Target, the DjlA N-terminal domain-containing co-chaperone protein from Myxococcota (possibly a single domain of it): MEEHQEAMVKSLVAVAWADGRMDGEETEVIEALLGAFEIEGDDAEAVREFAKEPKKLEDVPITDLSASDRRLLLQHAVILTFIDGEQSETERKILADLIARLHIPEAEAKSLLEAAEARAKRLLDLL

Starting minibinder, 65 residues: HLTELQVLDELFVPAIVNLRGVRLTRRSLKEEGVSKKERRRIISRMKRRNKRELKAARKELKAQL

This is the structural model for those sequences.
């Protein structure tokens, strides 16, 4: 598993934990992420093991991501937070924390959030 | 790299759409009173189908690169 893939997947796992979507009896979020990133074998087991315990964004070295990967991470995090058709205050706080940790300028972050939200609503059939 | 970014984006959204479908189906089956055993069987079949479809989509996308 490449370093940027690992950082991306672990960051999304942390978002899912903060969002309350990581019930110990449901692994659909993890399997969706593994499928999306084509992670199999021992690397997939490592991600599953990482995901068994509650995670925070501070637990992942997300500052190692490139500028384009940071934007992609934010866009994917937004889509993930809309999976159940609503975005709570908790989810908005998680995204704000992510933006701050990724060092994305406020104006750019606002533009990315608006675009990602519109895309998520369209693609998840929430419009 | 824009090409790599486009491939990741094209695969991530379908994966999340599939996940939403599984979660909605599980919720619906619970509301209808479908047994836990039968729900697990139905959901497992959906997940296997979703994995095959995503793999096929990835193969098709790679063939265009």
């Amino acid at each position: 598993m490449e370093e940027h893939q690992e950082a991306m997947v672990k960051s999304l796992v942390a978002v899912a934990w903060a969002d309350g979507r990581m019930d110990g009896e449901e692994t659909e979020v993890i399997e969706a992420l593994l499928g999306a990133f084509e992670i199999e074998g021992d690397d997939a087991e490592a991600v599953r093991e990482f995901a068994k315990e509650p995670k925070k964004l501070e637990d992942v070295p997300i500052t190692d991501l490139s500028a384009s990967d940071r934007r992609l991470l934010l866009q994917h995090a937004v889509i993930l937070t809309f999976i159940d058709g609503e975005q709570s205050e908790t989810e908005r706080k998680i995204l704000a924390d992510l933006i701050a940790r990724l060092h994305i300028p406020e104006a750019e972050a606002k533009s990315l959030l608006e675009a990602a939200e519109a895309r998520a609503k369209r693609l998840l059939d929430l419009l | 790299h824009l090409t790599e970014l486009q491939v990741l984006d094209e695969l991530f959204v379908p994966a999340i759409v599939n996940l939403r479908g599984v979660r909605l189906t599980r919720r619906s089956l619970k509301e209808e009173g479908v047994s836990k055993k039968e729900r697990r069987r139905i959901i497992s079949r959906m997940k296997r189908r979703n994995k095959r479809e995503l793999k096929a989509a990835r193969k098709e996308l790679k063939a265009q690169l």

The site is mostly helical, with a nonpolar patch (target Leu12, Phe37, Ile79, Ile83) and several acidic residues (target Glu28, Glu38, Asp84). The binder meets it mainly through the first of two helices.

Nothing here is measured: all structures and effects on binding are computed predictions. Each variant is built on and compared with the reference, the best design so far, and only edits that improve on it carry forward.

## Variant 1: Val13Ile

Against the target, the Val13Ile form is predicted to perform on a par with the starting design. This first-helix position keeps target Leu123 and now reaches target Arg119, while binder Leu5 loses target Leu72.

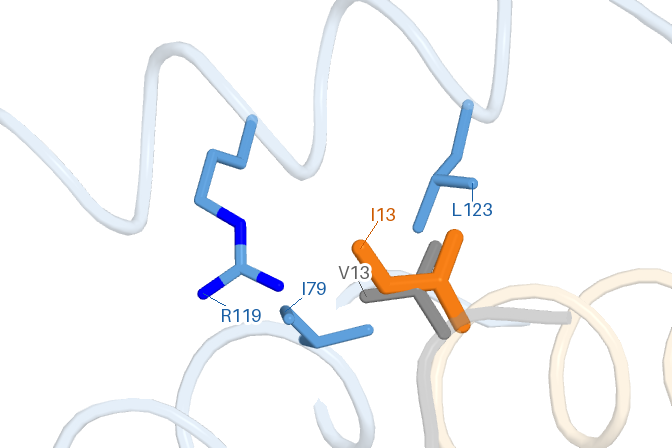
Val13Ile, old side chain gray and new orange, with target Ile79, Arg119 and Leu123 in blue. Dashes in these pictures mark polar contacts in a single prediction; the discussion ignores those that don't recur across predictions.

## Variant 2: Ile16Met

Following Ile16Met, the complex shows improved predicted binding, and this becomes the reference. On the first helix, isoleucine rests against target Ile79 and Ile83; methionine keeps both and adds Ala32 and Leu80. Its longer, flexible chain probably fits the nonpolar patch better, although binder Leu5 loses target Leu72.

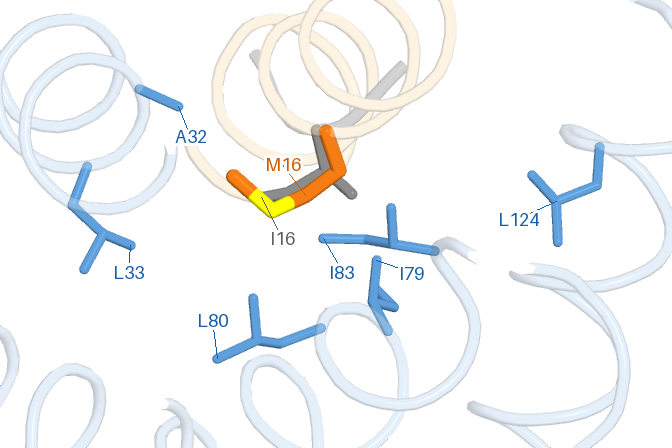
Ile16Met among target Ala32, Leu33, Ile79, Leu80, Ile83 and Leu124.

## Variant 3: Glu10Gln and Lys62Glu

With Glu10Gln and Lys62Glu, the binder is expected to hold the target much as the reference does. Position 10 has no lasting target contact in either form. On the second helix, position 62 trades a salt bridge to target Glu38 for neighbouring negative charges, while binder Asp9 gains packing against target Arg119.

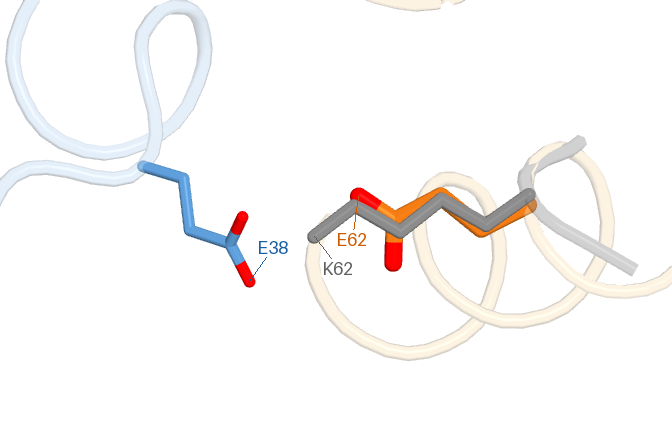
Lys62Glu beside target Glu38.

## Variant 4: Arg45Glu

In terms of predicted binding, Arg45Glu is neither a gain nor a loss. Neither side chain at this second-helix position engages the target, which may explain why the charge reversal is tolerated.

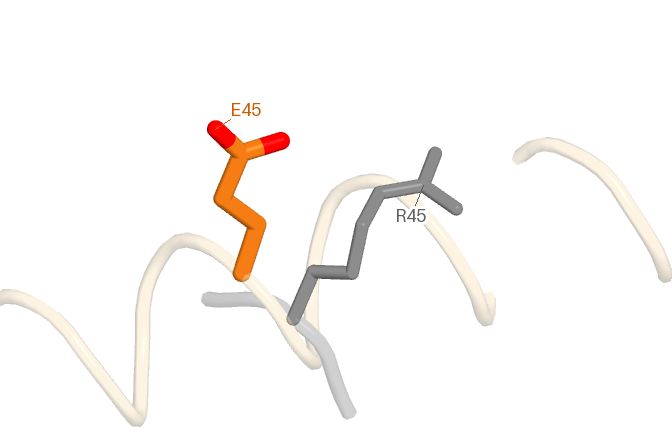
Arg45Glu, with no target residue near enough to draw.

## Variant 5: Arg20Glu and Val22Asp

With Arg20Glu and Val22Asp, both on the first helix, modelled binding weakens. Binder Arg20 hydrogen-bonds to the backbone of target Ile83; glutamate loses that bond and lies against acidic target Asp84. Position 22 gives up a marginal contact with target Glu28, and binder Arg23 loses its salt bridge to target Asp84. Added negative charge probably suits this region poorly, but the two edits cannot be separated.

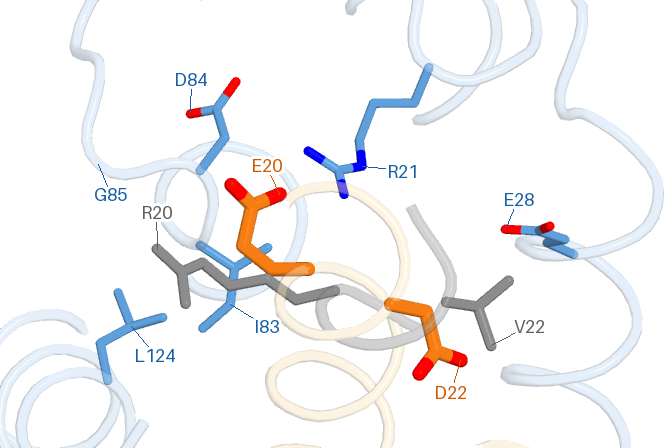
Arg20Glu and Val22Asp near target Arg21, Glu28, Ile83, Asp84 and Leu124.

## Variant 6: Lys62Glu

Against the target, the form with Lys62Glu alone is computed to perform on a par with the reference. The salt bridge to target Glu38 again gives way to like charges, so it appears dispensable in this design.

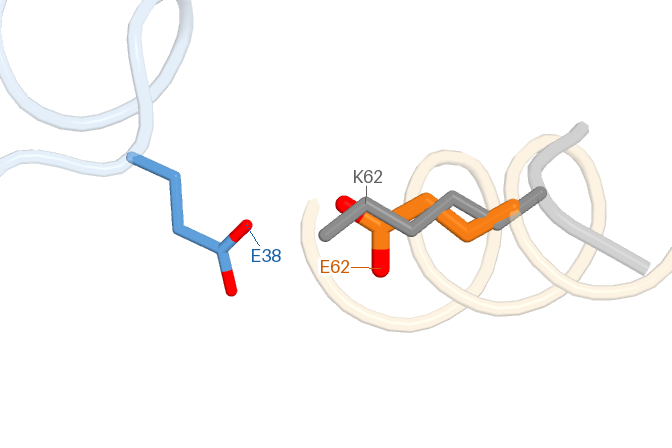
Lys62Glu and target Glu38.

## Variant 7: Leu54Ile

Following Leu54Ile, the complex shows essentially unchanged predicted binding. The second-helix leucine lies against target Gly35, which isoleucine only grazes. A close fit there seems to add little.

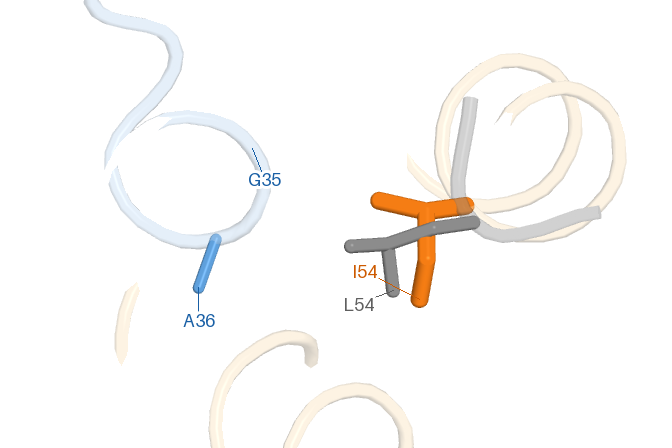
Leu54Ile near target Gly35 and Ala36.

## Variant 8: Leu8Asn

The Leu8Asn binder is predicted to bind much like the reference. On the first helix, leucine meets target His76 and Ile79, whereas asparagine settles against target Phe37. The position apparently accepts a polar side chain.

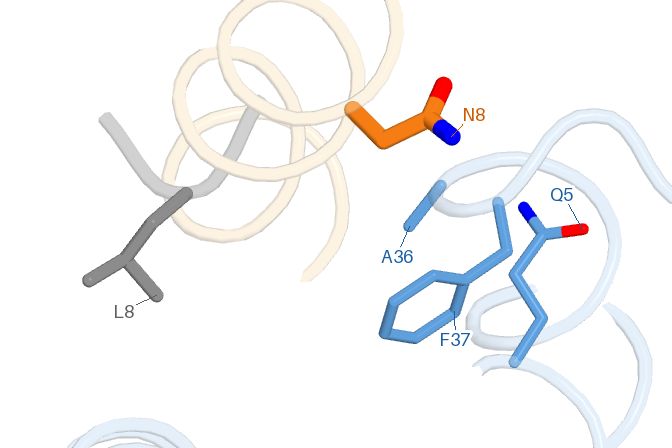
Leu8Asn near target Gln5, Ala36 and Phe37, with the old binder overlaid on the new pose.

## Variant 9: Phe12Ser

In terms of computed binding, Phe12Ser is a step backward. The ring reaches from the first helix to target Leu12, Leu33, Ala36, Phe37, His76 and Ile79. Serine keeps only His76, forming a hydrogen bond to it, and binder Met16 loses target Ala32. The new bond probably cannot replace so much buried nonpolar surface.

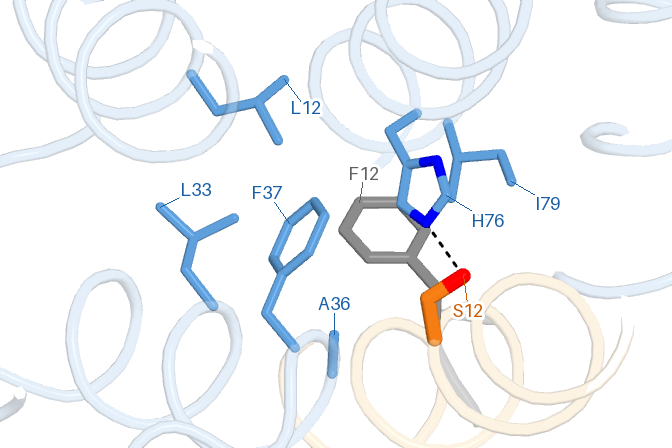
Phe12Ser among target Leu12, Leu33, Ala36, Phe37, His76 and Ile79.

## Variant 10: Leu8Lys

With Leu8Lys, predicted binding holds steady. The side chain leaves target His76 and Ile79 and only brushes target His4 and Asp69, while binder Asp9 picks up packing against target His76. Again, leucine looks unnecessary here.

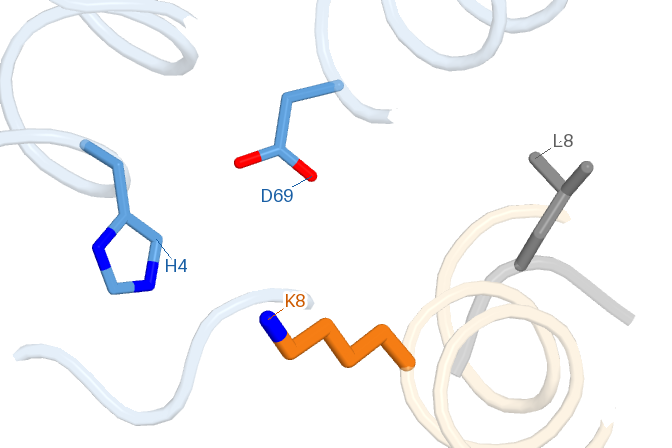
Leu8Lys near target His4 and Asp69, with the old binder overlaid on the new pose.

## Variant 11: Arg40His

Against the target, the Arg40His form is expected to match the reference. This second-helix position makes no stable target contact before or after.

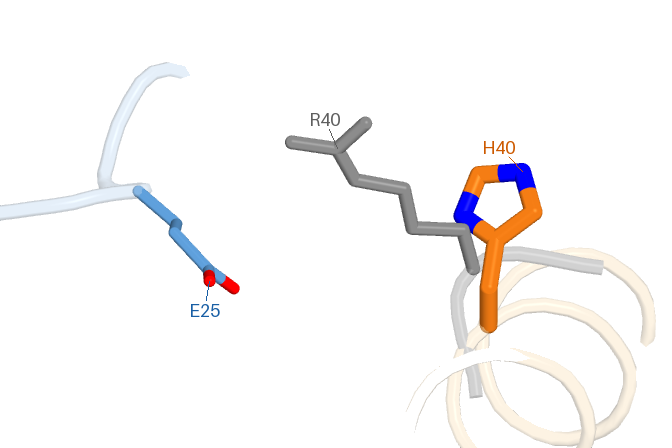
Arg40His with target Glu25.

## Variant 12: Leu5Tyr and Met16Ala

Following Leu5Tyr and Met16Ala, modelled binding is about unchanged. Binder Tyr5 grazes target Leu72, where leucine has no steady contact. Alanine replaces methionine's packing with faint contacts to target Val29, Ile79, Ile83 and Leu124. The binder also repositions, its Glu4 hydrogen-bonding to target His4 and its Val7 meeting target Ala36. These gains may offset the smaller side chain, so Met16Ala alone cannot be called neutral.

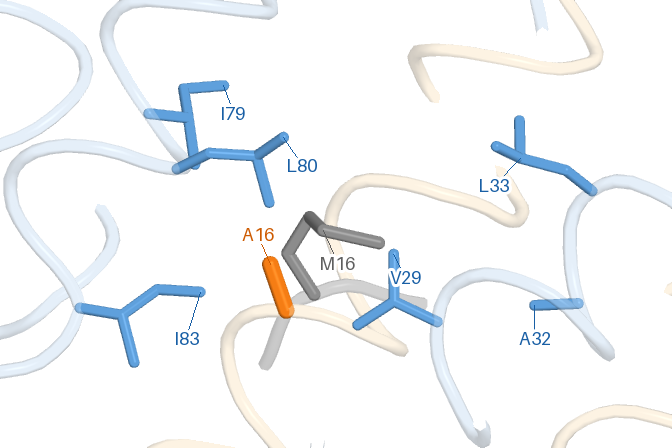
Met16Ala among target Val29, Ala32, Leu33, Ile79, Leu80 and Ile83.

## Variant 13: Lys37Arg and Gln64Arg

Carrying Lys37Arg and Gln64Arg, the binder is predicted to bind more tightly, and both edits join the reference. Neither second-helix position engages the target before or after. Elsewhere, binder Val7 gains target Ala36 and Phe37 and binder Leu8 gains target Met8, while binder Phe12 and Met16 shed some packing. The contacts do not explain the gain, and neither edit can take sole credit.

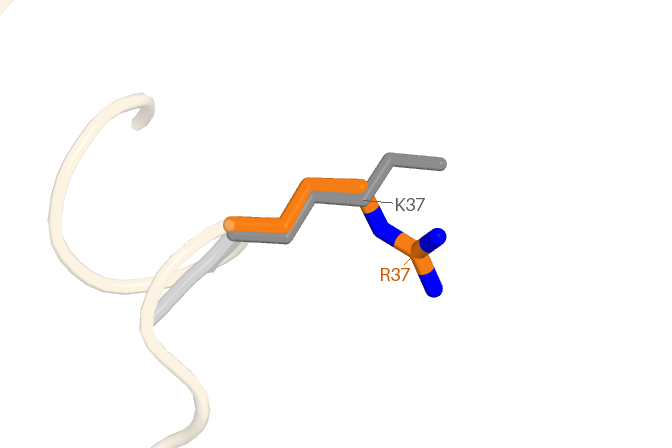
Lys37Arg, with the old binder overlaid on the new pose and no target residue near enough to draw.

## Variant 14: Arg23Leu

In terms of predicted binding, Arg23Leu is a step backward. The first-helix arginine forms a salt bridge with target Asp84; leucine instead lies against target Glu25 and Glu28. A nonpolar group cannot pair with these acids, which likely accounts for the loss.

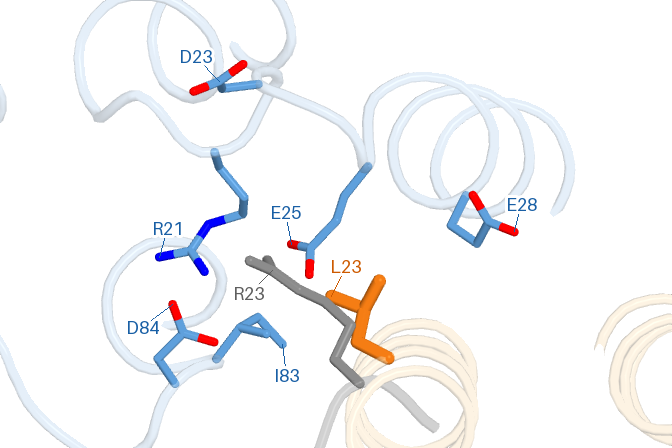
Arg23Leu near target Arg21, Asp23, Glu25, Glu28, Ile83 and Asp84.

## Variant 15: Arg58Tyr

With Arg58Tyr, computed binding weakens sharply. From the second helix, arginine hydrogen-bonds to the backbone of target Gly35 and Ala36 and pairs with target Glu38. Tyrosine merely rests on target Gly35. This helix end on the target seems to favor arginine's combination of positive charge and hydrogen-bond donors.

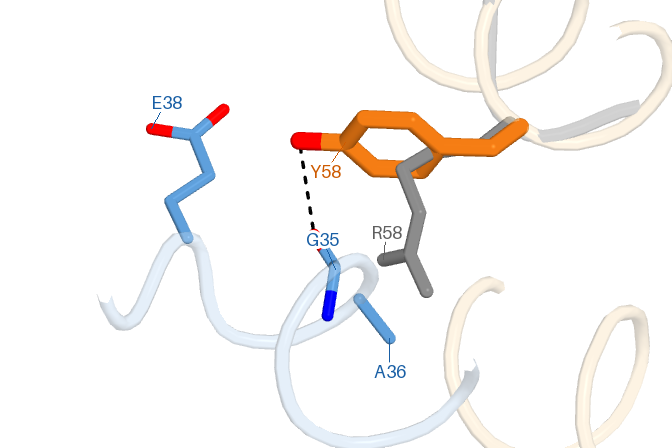
Arg58Tyr near target Gly35, Ala36 and Glu38, with the old binder overlaid on the new pose.

## Variant 16: Lys62Glu

Against the target, the Lys62Glu form of the current reference is predicted to perform worse. The salt bridge to target Glu38 is again replaced by like charges, but now the binder shifts, its Val7 leaving target Ala36 and Phe37 as its Phe12 regains target Phe37 and Ile79. Given variants 3 and 6, the cost appears to depend on the surrounding design.

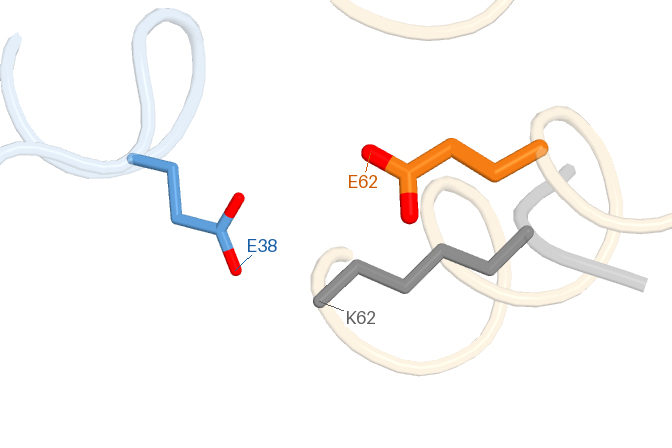
Lys62Glu next to target Glu38.

## Variant 17: Arg20Gln and Arg23Lys

Following Arg20Gln and Arg23Lys, the complex shows severely impaired predicted binding. Glutamine still touches target Ile83 but loses the backbone hydrogen bond, along with target Leu124 and Leu127. Lysine, though positive, only skims target Asp84, without the salt bridge. Arginine's reach and broad charged tip may matter, though the loss cannot be apportioned between the edits.

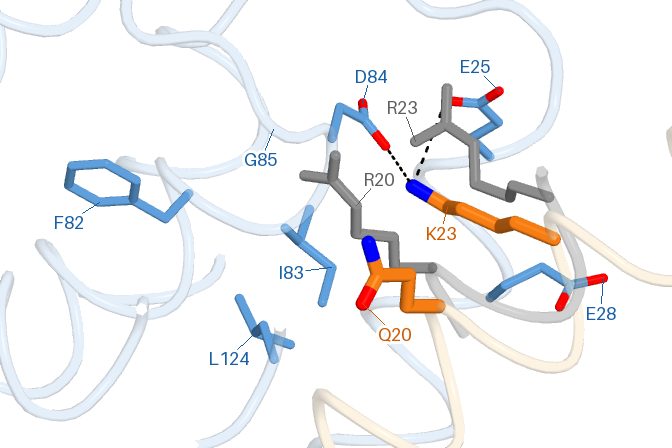
Arg20Gln and Arg23Lys near target Glu25, Glu28, Ile83, Asp84 and Leu124.

## Variant 18: Pro14Gln

The Pro14Gln binder is predicted to bind far more tightly and becomes the reference. Neither residue holds a target contact, but the binder reseats: its Leu5, Asp9 and Leu11 gain target Ser68, Leu72 and Glu38, respectively, while its Val7 leaves target Ala36 and Phe37. Proline interrupts helical hydrogen bonding, so replacing it may let the first helix lie better along the site.

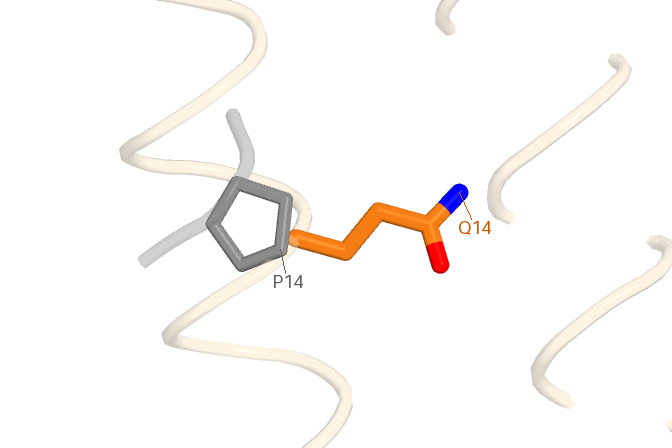
Pro14Gln, with no target residue near enough to draw.

## Variant 19: Met16His

In terms of modelled binding, Met16His is a large step backward. Both side chains meet target Ile79, Leu80 and Ile83, so the partners alone do not explain it. Burying a rigid, polar ring among these nonpolar residues is a plausible cost.

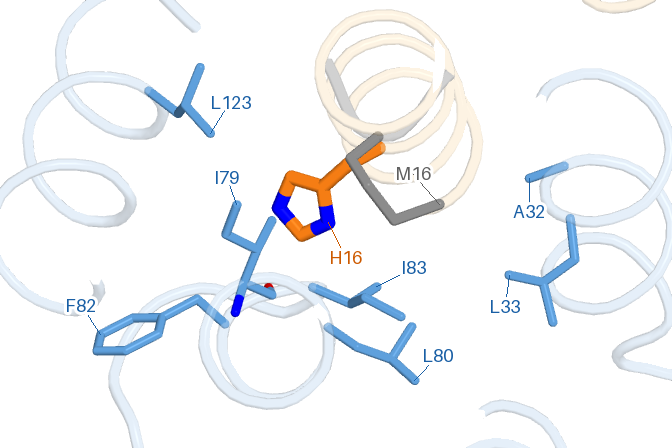
Met16His among target Ala32, Leu33, Ile79, Leu80, Phe82, Ile83 and Leu123.

## What the predictions favor

The best design is variant 18, which carries Pro14Gln, Ile16Met, Lys37Arg and Gln64Arg and is predicted to bind far better than the start, with a confidently modelled interface.

Final sequence: HLTELQVLDELFVQAMVNLRGVRLTRRSLKEEGVSKRERRRIISRMKRRNKRELKAARKELKARL

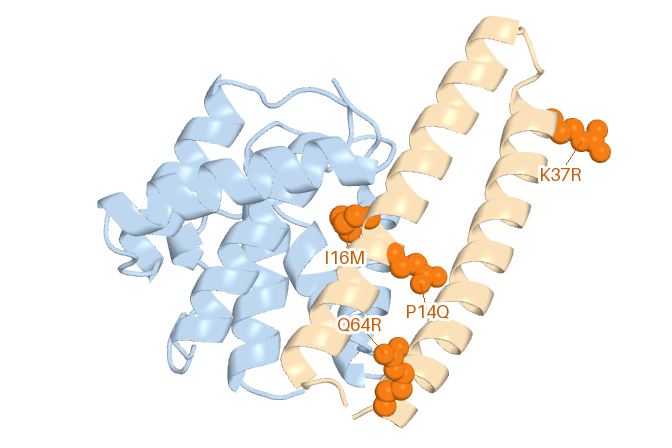
The final complex, target pale blue and binder pale orange, with side chains that differ from the start as orange spheres.

The predictions favor a first helix with no proline at position 14 and with large nonpolar side chains facing the patch around target Ile79: phenylalanine at binder position 12 and methionine at 16. Binder Leu19 extends this surface but is untested. Binder positions 8, 13, 40, 45 and 54 tolerate the edits tried.

Around that core, they favor arginine at binder positions 23 and 58, facing target Asp84 and Glu38. Binder Arg20, bonded to the backbone of target Ile83, also looks worth keeping, though it is edited only in pairs, and lysine is the safer choice at binder position 62. They disfavor polar replacements at binder positions 12 and 16, the loss of these arginines, and new negative charge beside the target's acids.